Substitutions in an antibody Fv against a DUF6894 domain-containing protein

The binder covers a largely acidic helical surface, along with neighboring strands and loops, on a DUF6894 domain-containing protein from Alphaproteobacteria. All structures and outcomes here are computed, and none has been measured.

Target: MPRYYFDAYDQSDLTRDEEGIHCDLRSEIQERAIDALPDMARDALPNGPNHDFRIQVRDESDRVVFRATLTLTSEWFEGGPAR

Starting Fv: VH: QVQLVQSGAEVKKPGSSVKVSCKASGGSFSNNDYGWVRQAPGQGLEWVGSVRPISGLKNYARKFQGRVTITADKSSNIAYMELTSLRFEDTAVYYCARGGEYYYGGVLYYIYDGLGVWGQGTTVTVSS VL: QSALTQPPSASGSPGQSVTISCTGTYNGNKYRFRVSWYQQHAGKVPKLMIFEVSKRPSGVPDRFSGSKSGNTASLTVSGLQAEDEADYYCSSAGRIDRILVFGGGTKLTVL

Binder residues are marked HC (heavy chain) or LC (light chain), and unmarked residues belong to the target. Numbering runs sequentially along each chain rather than following an antibody scheme. Each mutant is built on and compared with the working design, the best so far, which is initially the starting Fv.

What is the verdict on LC R34->H with LC D97->Q: tighter, looser or the same predicted binding?

Result: Looser. In the working design, LC R34 in CDR-L1 forms a salt bridge with D39, while LC D97 in CDR-L3 rests against I21 and hydrogen-bonds to R32 through the backbone. The mutant cannot be placed reliably, so its contacts cannot show which substitution does the harm.

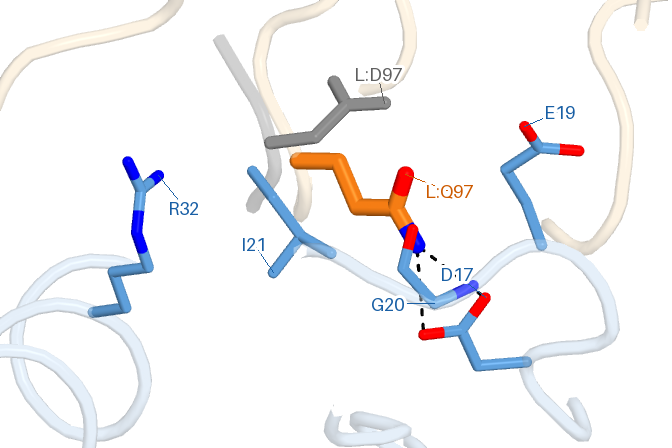
LC D97->Q near D17, E19, I21 and R32, with the old side chain gray, the new one orange and target residues blue. The close-ups each come from a single predicted structure, whose polar contacts are dashed; the text counts only contacts that most of the models share.

How would LC R32->W with LC R34->S change the modelled interaction?

Result: It likely would not change it. Neither residue at LC 32 holds a steady contact. Serine at LC 34 gives up the bridge to D39 but also removes a positive charge near R42, so the two effects may cancel.

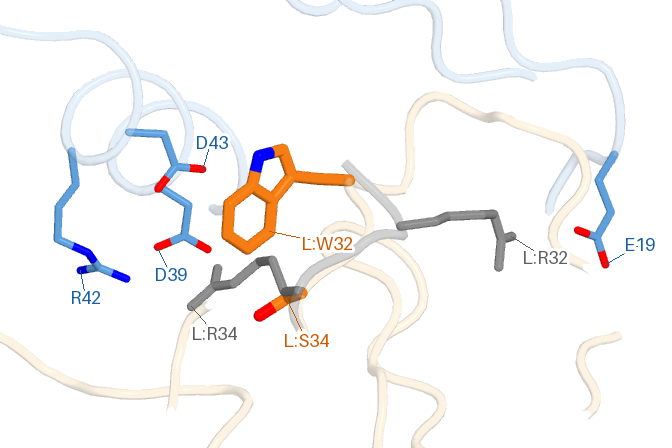
LC R32->W and LC R34->S with E19, D39, R42 and D43.

Is predicted binding enhanced by LC K30->G?

Result: No, it is essentially unaltered. Neither lysine nor glycine at this CDR-L1 position engages the target consistently. LC N29 now meets D17 and LC R34 pairs with D43, without evident benefit.

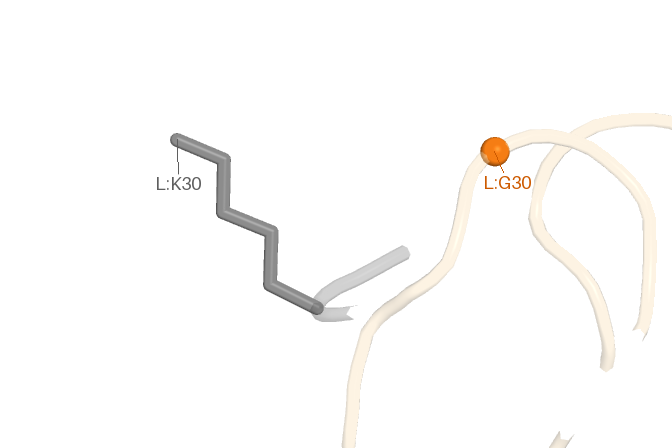
LC K30->G, with the old binder laid onto the new pose and no target residue close enough to draw.

Does HC N59->Q with LC I96->V make predicted binding tighter, looser or the same?

Result: About the same. Glutamine in CDR-H2 keeps the asparagine's hydrogen bond to R32. Valine, like isoleucine, lies against F6 and R32 and keeps the backbone hydrogen bond to R32, and it also touches I21. Both substitutions preserve the chemistry, which probably explains the tolerance.

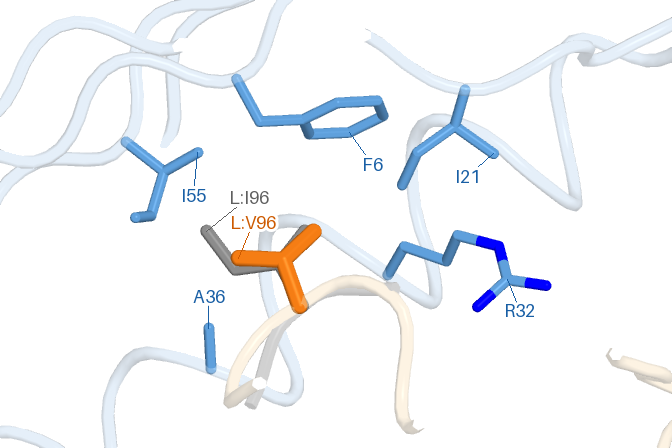
LC I96->V among F6, I21, R32, A36 and I55.

What would LC I96->S do to the modelled interaction?

Result: It would weaken it. No dependable binding position emerges. Serine is small and polar, and presumably cannot cover the hydrophobic patch at F6 as isoleucine and valine do.

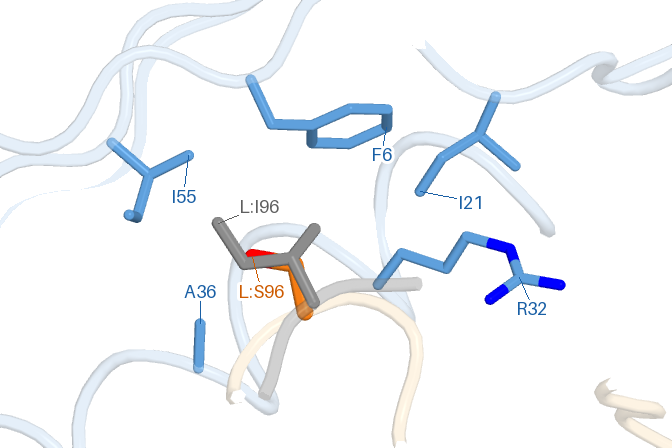
LC I96->S among F6, I21, R32, A36 and I55.

Is binding expected to be enhanced by LC R32->S with LC R95->Y?

Result: Yes, enhanced. LC 32 remains out of steady contact. In CDR-L3, LC R95 lies against A36 and D39, and tyrosine extends that packing to M40, plausibly because a ring suits these nonpolar surfaces. Elsewhere, LC R34 gains a bridge to D43 and LC Y31 leaves T15. Neither substitution can take sole credit, and both enter the working design.

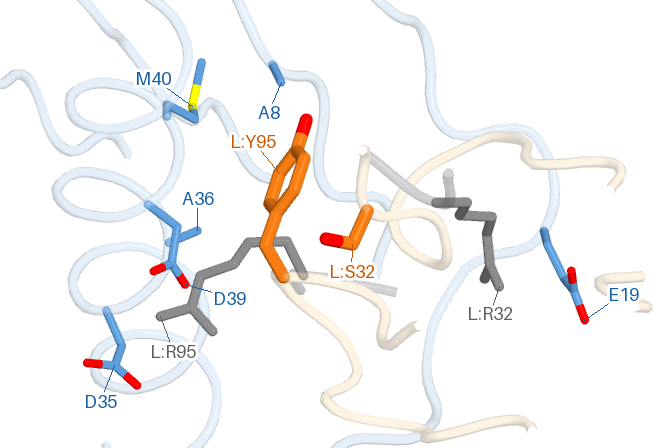
LC R95->Y and LC R32->S with A8, E19, D35, A36, D39 and M40.

What is the computed verdict on LC K55->E with LC I96->L?

Result: Much looser. The mutant's placement is too uncertain to read. Glutamate in CDR-L2 would seem to relieve the repulsion between LC K55 and R42. Leucine, however, branches farther from the backbone than isoleucine or valine and may fit poorly against F6 and A36. Either substitution could be responsible.

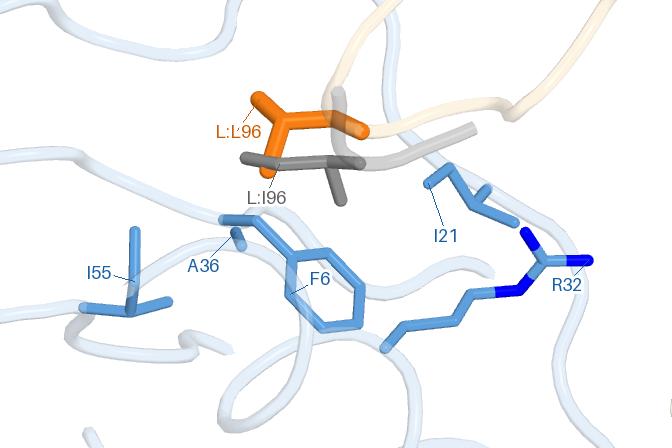
LC I96->L among F6, I21, R32, A36 and I55.

How would LC R98->K change the predicted interaction?

Result: It would strengthen it. The CDR-L3 arginine forms salt bridges with D35 and D39 and hydrogen-bonds to the D35 backbone. Lysine instead lies along D35 and pairs with it alone. Its slimmer tip may fit more easily, though the contacts do not explain the gain. LC K98 joins the working design.

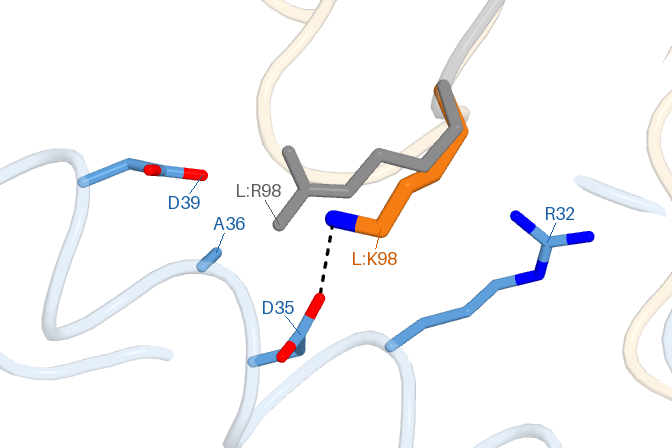
LC R98->K beside R32, D35, A36 and D39.

Does HC L57->M with LC S32->G enhance modelled binding?

Result: Yes, it does. In CDR-H2, leucine rests on E28, E31 and R32, and methionine keeps E31 and R32. Serine and glycine at LC 32 both only graze D43. LC R34 loses its bridge to D43 but also escapes the repulsion from R42. The source of the gain is unclear, and both substitutions are carried forward.

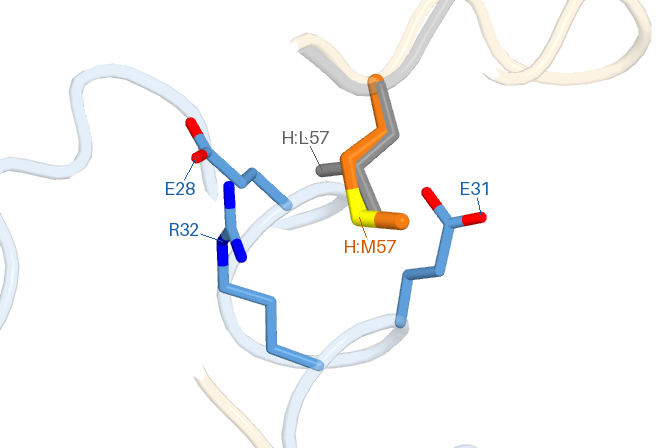
HC L57->M against E28, E31 and R32.

Is HC Y112->D with LC Y95->R predicted to bind more tightly, more loosely or the same?

Result: More loosely. In the working design, HC Y112 in CDR-H3 leans on D39 and hydrogen-bonds to it. Aspartate loses both interactions and puts a negative charge near D35. LC Y95 covers D39, M40 and D43 and hydrogen-bonds to D43, whereas arginine offers only a salt bridge to D43. Both changes plausibly contribute.

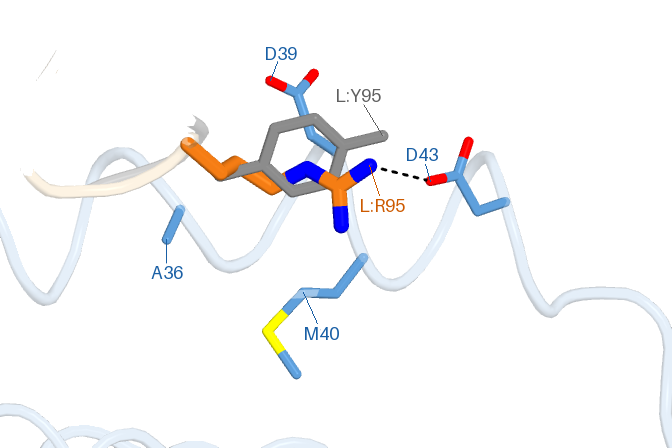
LC Y95->R beside A36, D39, M40 and D43.

What would HC Y109->D with LC Y95->K do to the computed interaction?

Result: It would weaken it greatly. HC Y109 in CDR-H3 only brushes R42, and aspartate finds no lasting partner. Lysine at LC 95 still lies on D39 and M40 and bridges to D43. However, HC Y112 loses its hydrogen bond to D39 as it meets R42, and LC I96 stops packing against R32. These indirect changes may account for part of the drop.

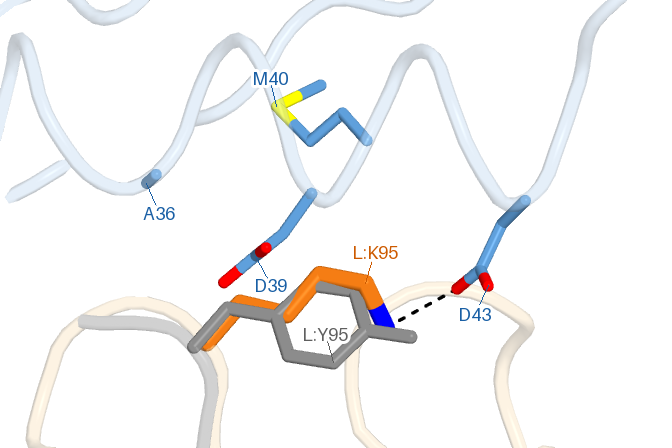
LC Y95->K beside A36, D39, M40 and D43.

Is predicted binding enhanced by HC R52->K with LC Y31->S?

Result: No, diminished. HC R52 in CDR-H2 spans E31 and D35, but lysine reaches only D35. LC Y31 in CDR-L1 lies on A8 and M40 and hydrogen-bonds to D10, while serine merely skims D43. LC I96 again loses its packing on R32. Both smaller side chains give up contacts, so either could be costly.

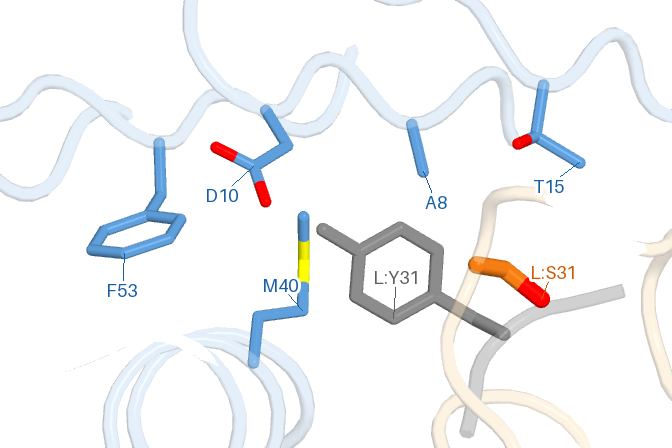
LC Y31->S near A8, D10, T15, M40 and F53.

What is the modelled verdict on HC M57->L with LC Y95->R?

Result: Looser. Leucine regains E28. Arginine lies across A36, D39 and M40 and bridges to D39 and D43, but LC Y31 loses A8 and LC D97 sits near the like-charged E19. Every mutant that puts a basic residue back at LC 95 has fared worse, which suggests that the ring matters more than salt bridges, although each carries another substitution.

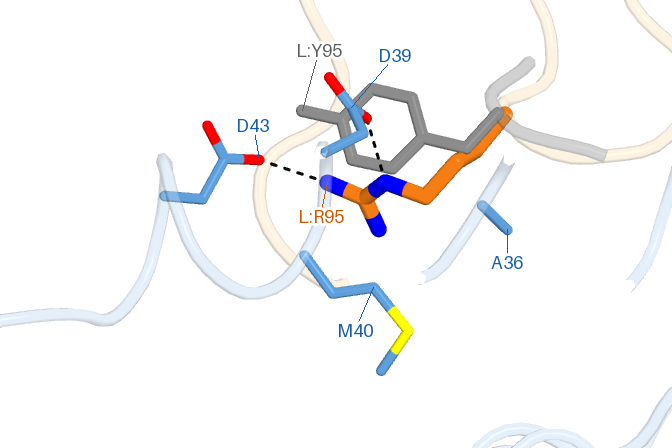
LC Y95->R with A36, D39, M40 and D43.

How would HC M57->L with LC N29->V change the predicted interaction?

Result: It likely would not change it. Leucine trades R32 for E28. In CDR-L1, asparagine hardly reaches D17, while valine settles against D17 and I21. Unless that packing masks a loss, leucine and methionine are about equivalent at HC 57, which points to LC Y95->R as the cause of the previous decline.

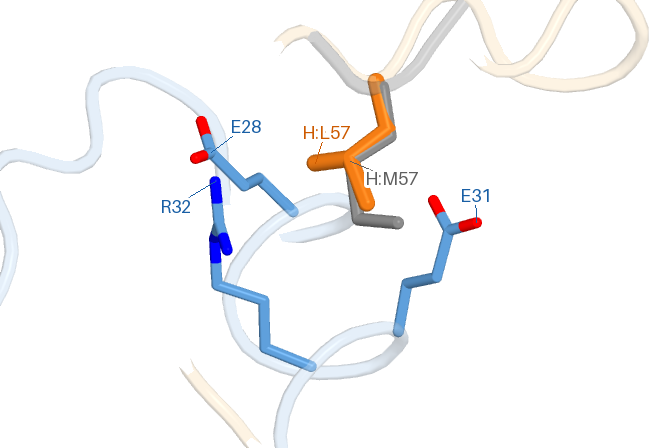
HC M57->L against E28, E31 and R32.

Is binding expected to be enhanced by HC S55->I with LC R34->K?

Result: No, it is greatly diminished. Isoleucine in CDR-H2 replaces the serine's hydrogen bond to E31 with nonpolar contact. Lysine keeps the bridge to D39, although HC Y112 loses its hydrogen bond there. Since an earlier mutant tolerates serine at LC 34, crowding the E31 carboxylate with a hydrophobic group is the likelier cause, but this is not isolated.

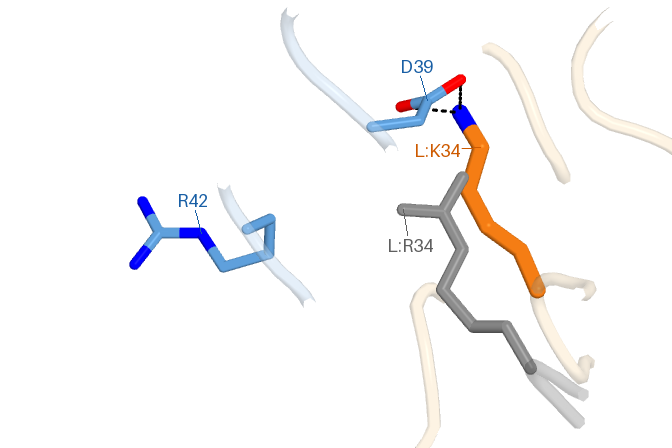
LC R34->K beside D39 and R42.

The best design overall carries HC L57->M, LC R32->G, LC R95->Y and LC R98->K. It is predicted to bind far better than the starting Fv, with moderate confidence in the modelled interface.

Its sequence: VH: QVQLVQSGAEVKKPGSSVKVSCKASGGSFSNNDYGWVRQAPGQGLEWVGSVRPISGMKNYARKFQGRVTITADKSSNIAYMELTSLRFEDTAVYYCARGGEYYYGGVLYYIYDGLGVWGQGTTVTVSS VL: QSALTQPPSASGSPGQSVTISCTGTYNGNKYGFRVSWYQQHAGKVPKLMIFEVSKRPSGVPDRFSGSKSGNTASLTVSGLQAEDEADYYCSSAGYIDKILVFGGGTKLTVL

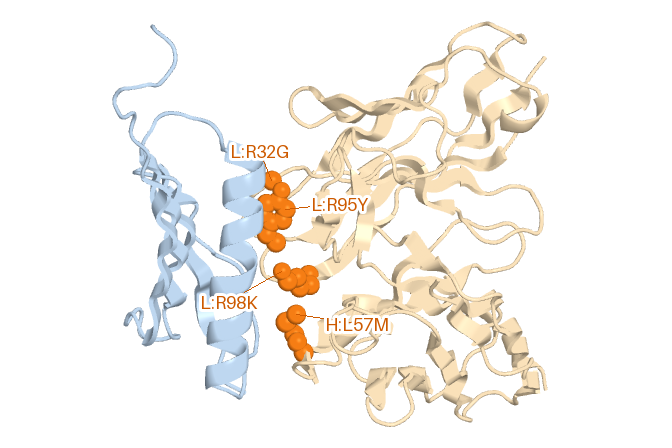
The whole final complex, with the target pale blue, the binder pale orange and side chains that differ from the start as orange spheres.

On this target, the predictions favor well-placed polar partners for the acidic helix: arginine at HC 52 for E31 and D35, a small hydrogen-bond donor at HC 55 for E31, and lysine over arginine at LC 98 for D35. They also favor tyrosines that both pack and hydrogen-bond, at LC 95 by M40 and D43, LC 31 by A8 and D10, and HC 112 by D39. LC 96 appears to need a beta-branched hydrophobic residue against F6. R32 is held by an amide at HC 59 and by backbone hydrogen bonds from HC 58, LC 96 and LC 97, while LC 30 and LC 32 are permissive.

The predictions argue against serine at LC 96 and, less firmly because the substitutions come in pairs, against leucine there, basic residues at LC 95, aspartate at HC 109 or HC 112, and a bulky hydrophobic residue at HC 55. Even on this acidic surface, extra salt bridges do not by themselves improve predicted binding.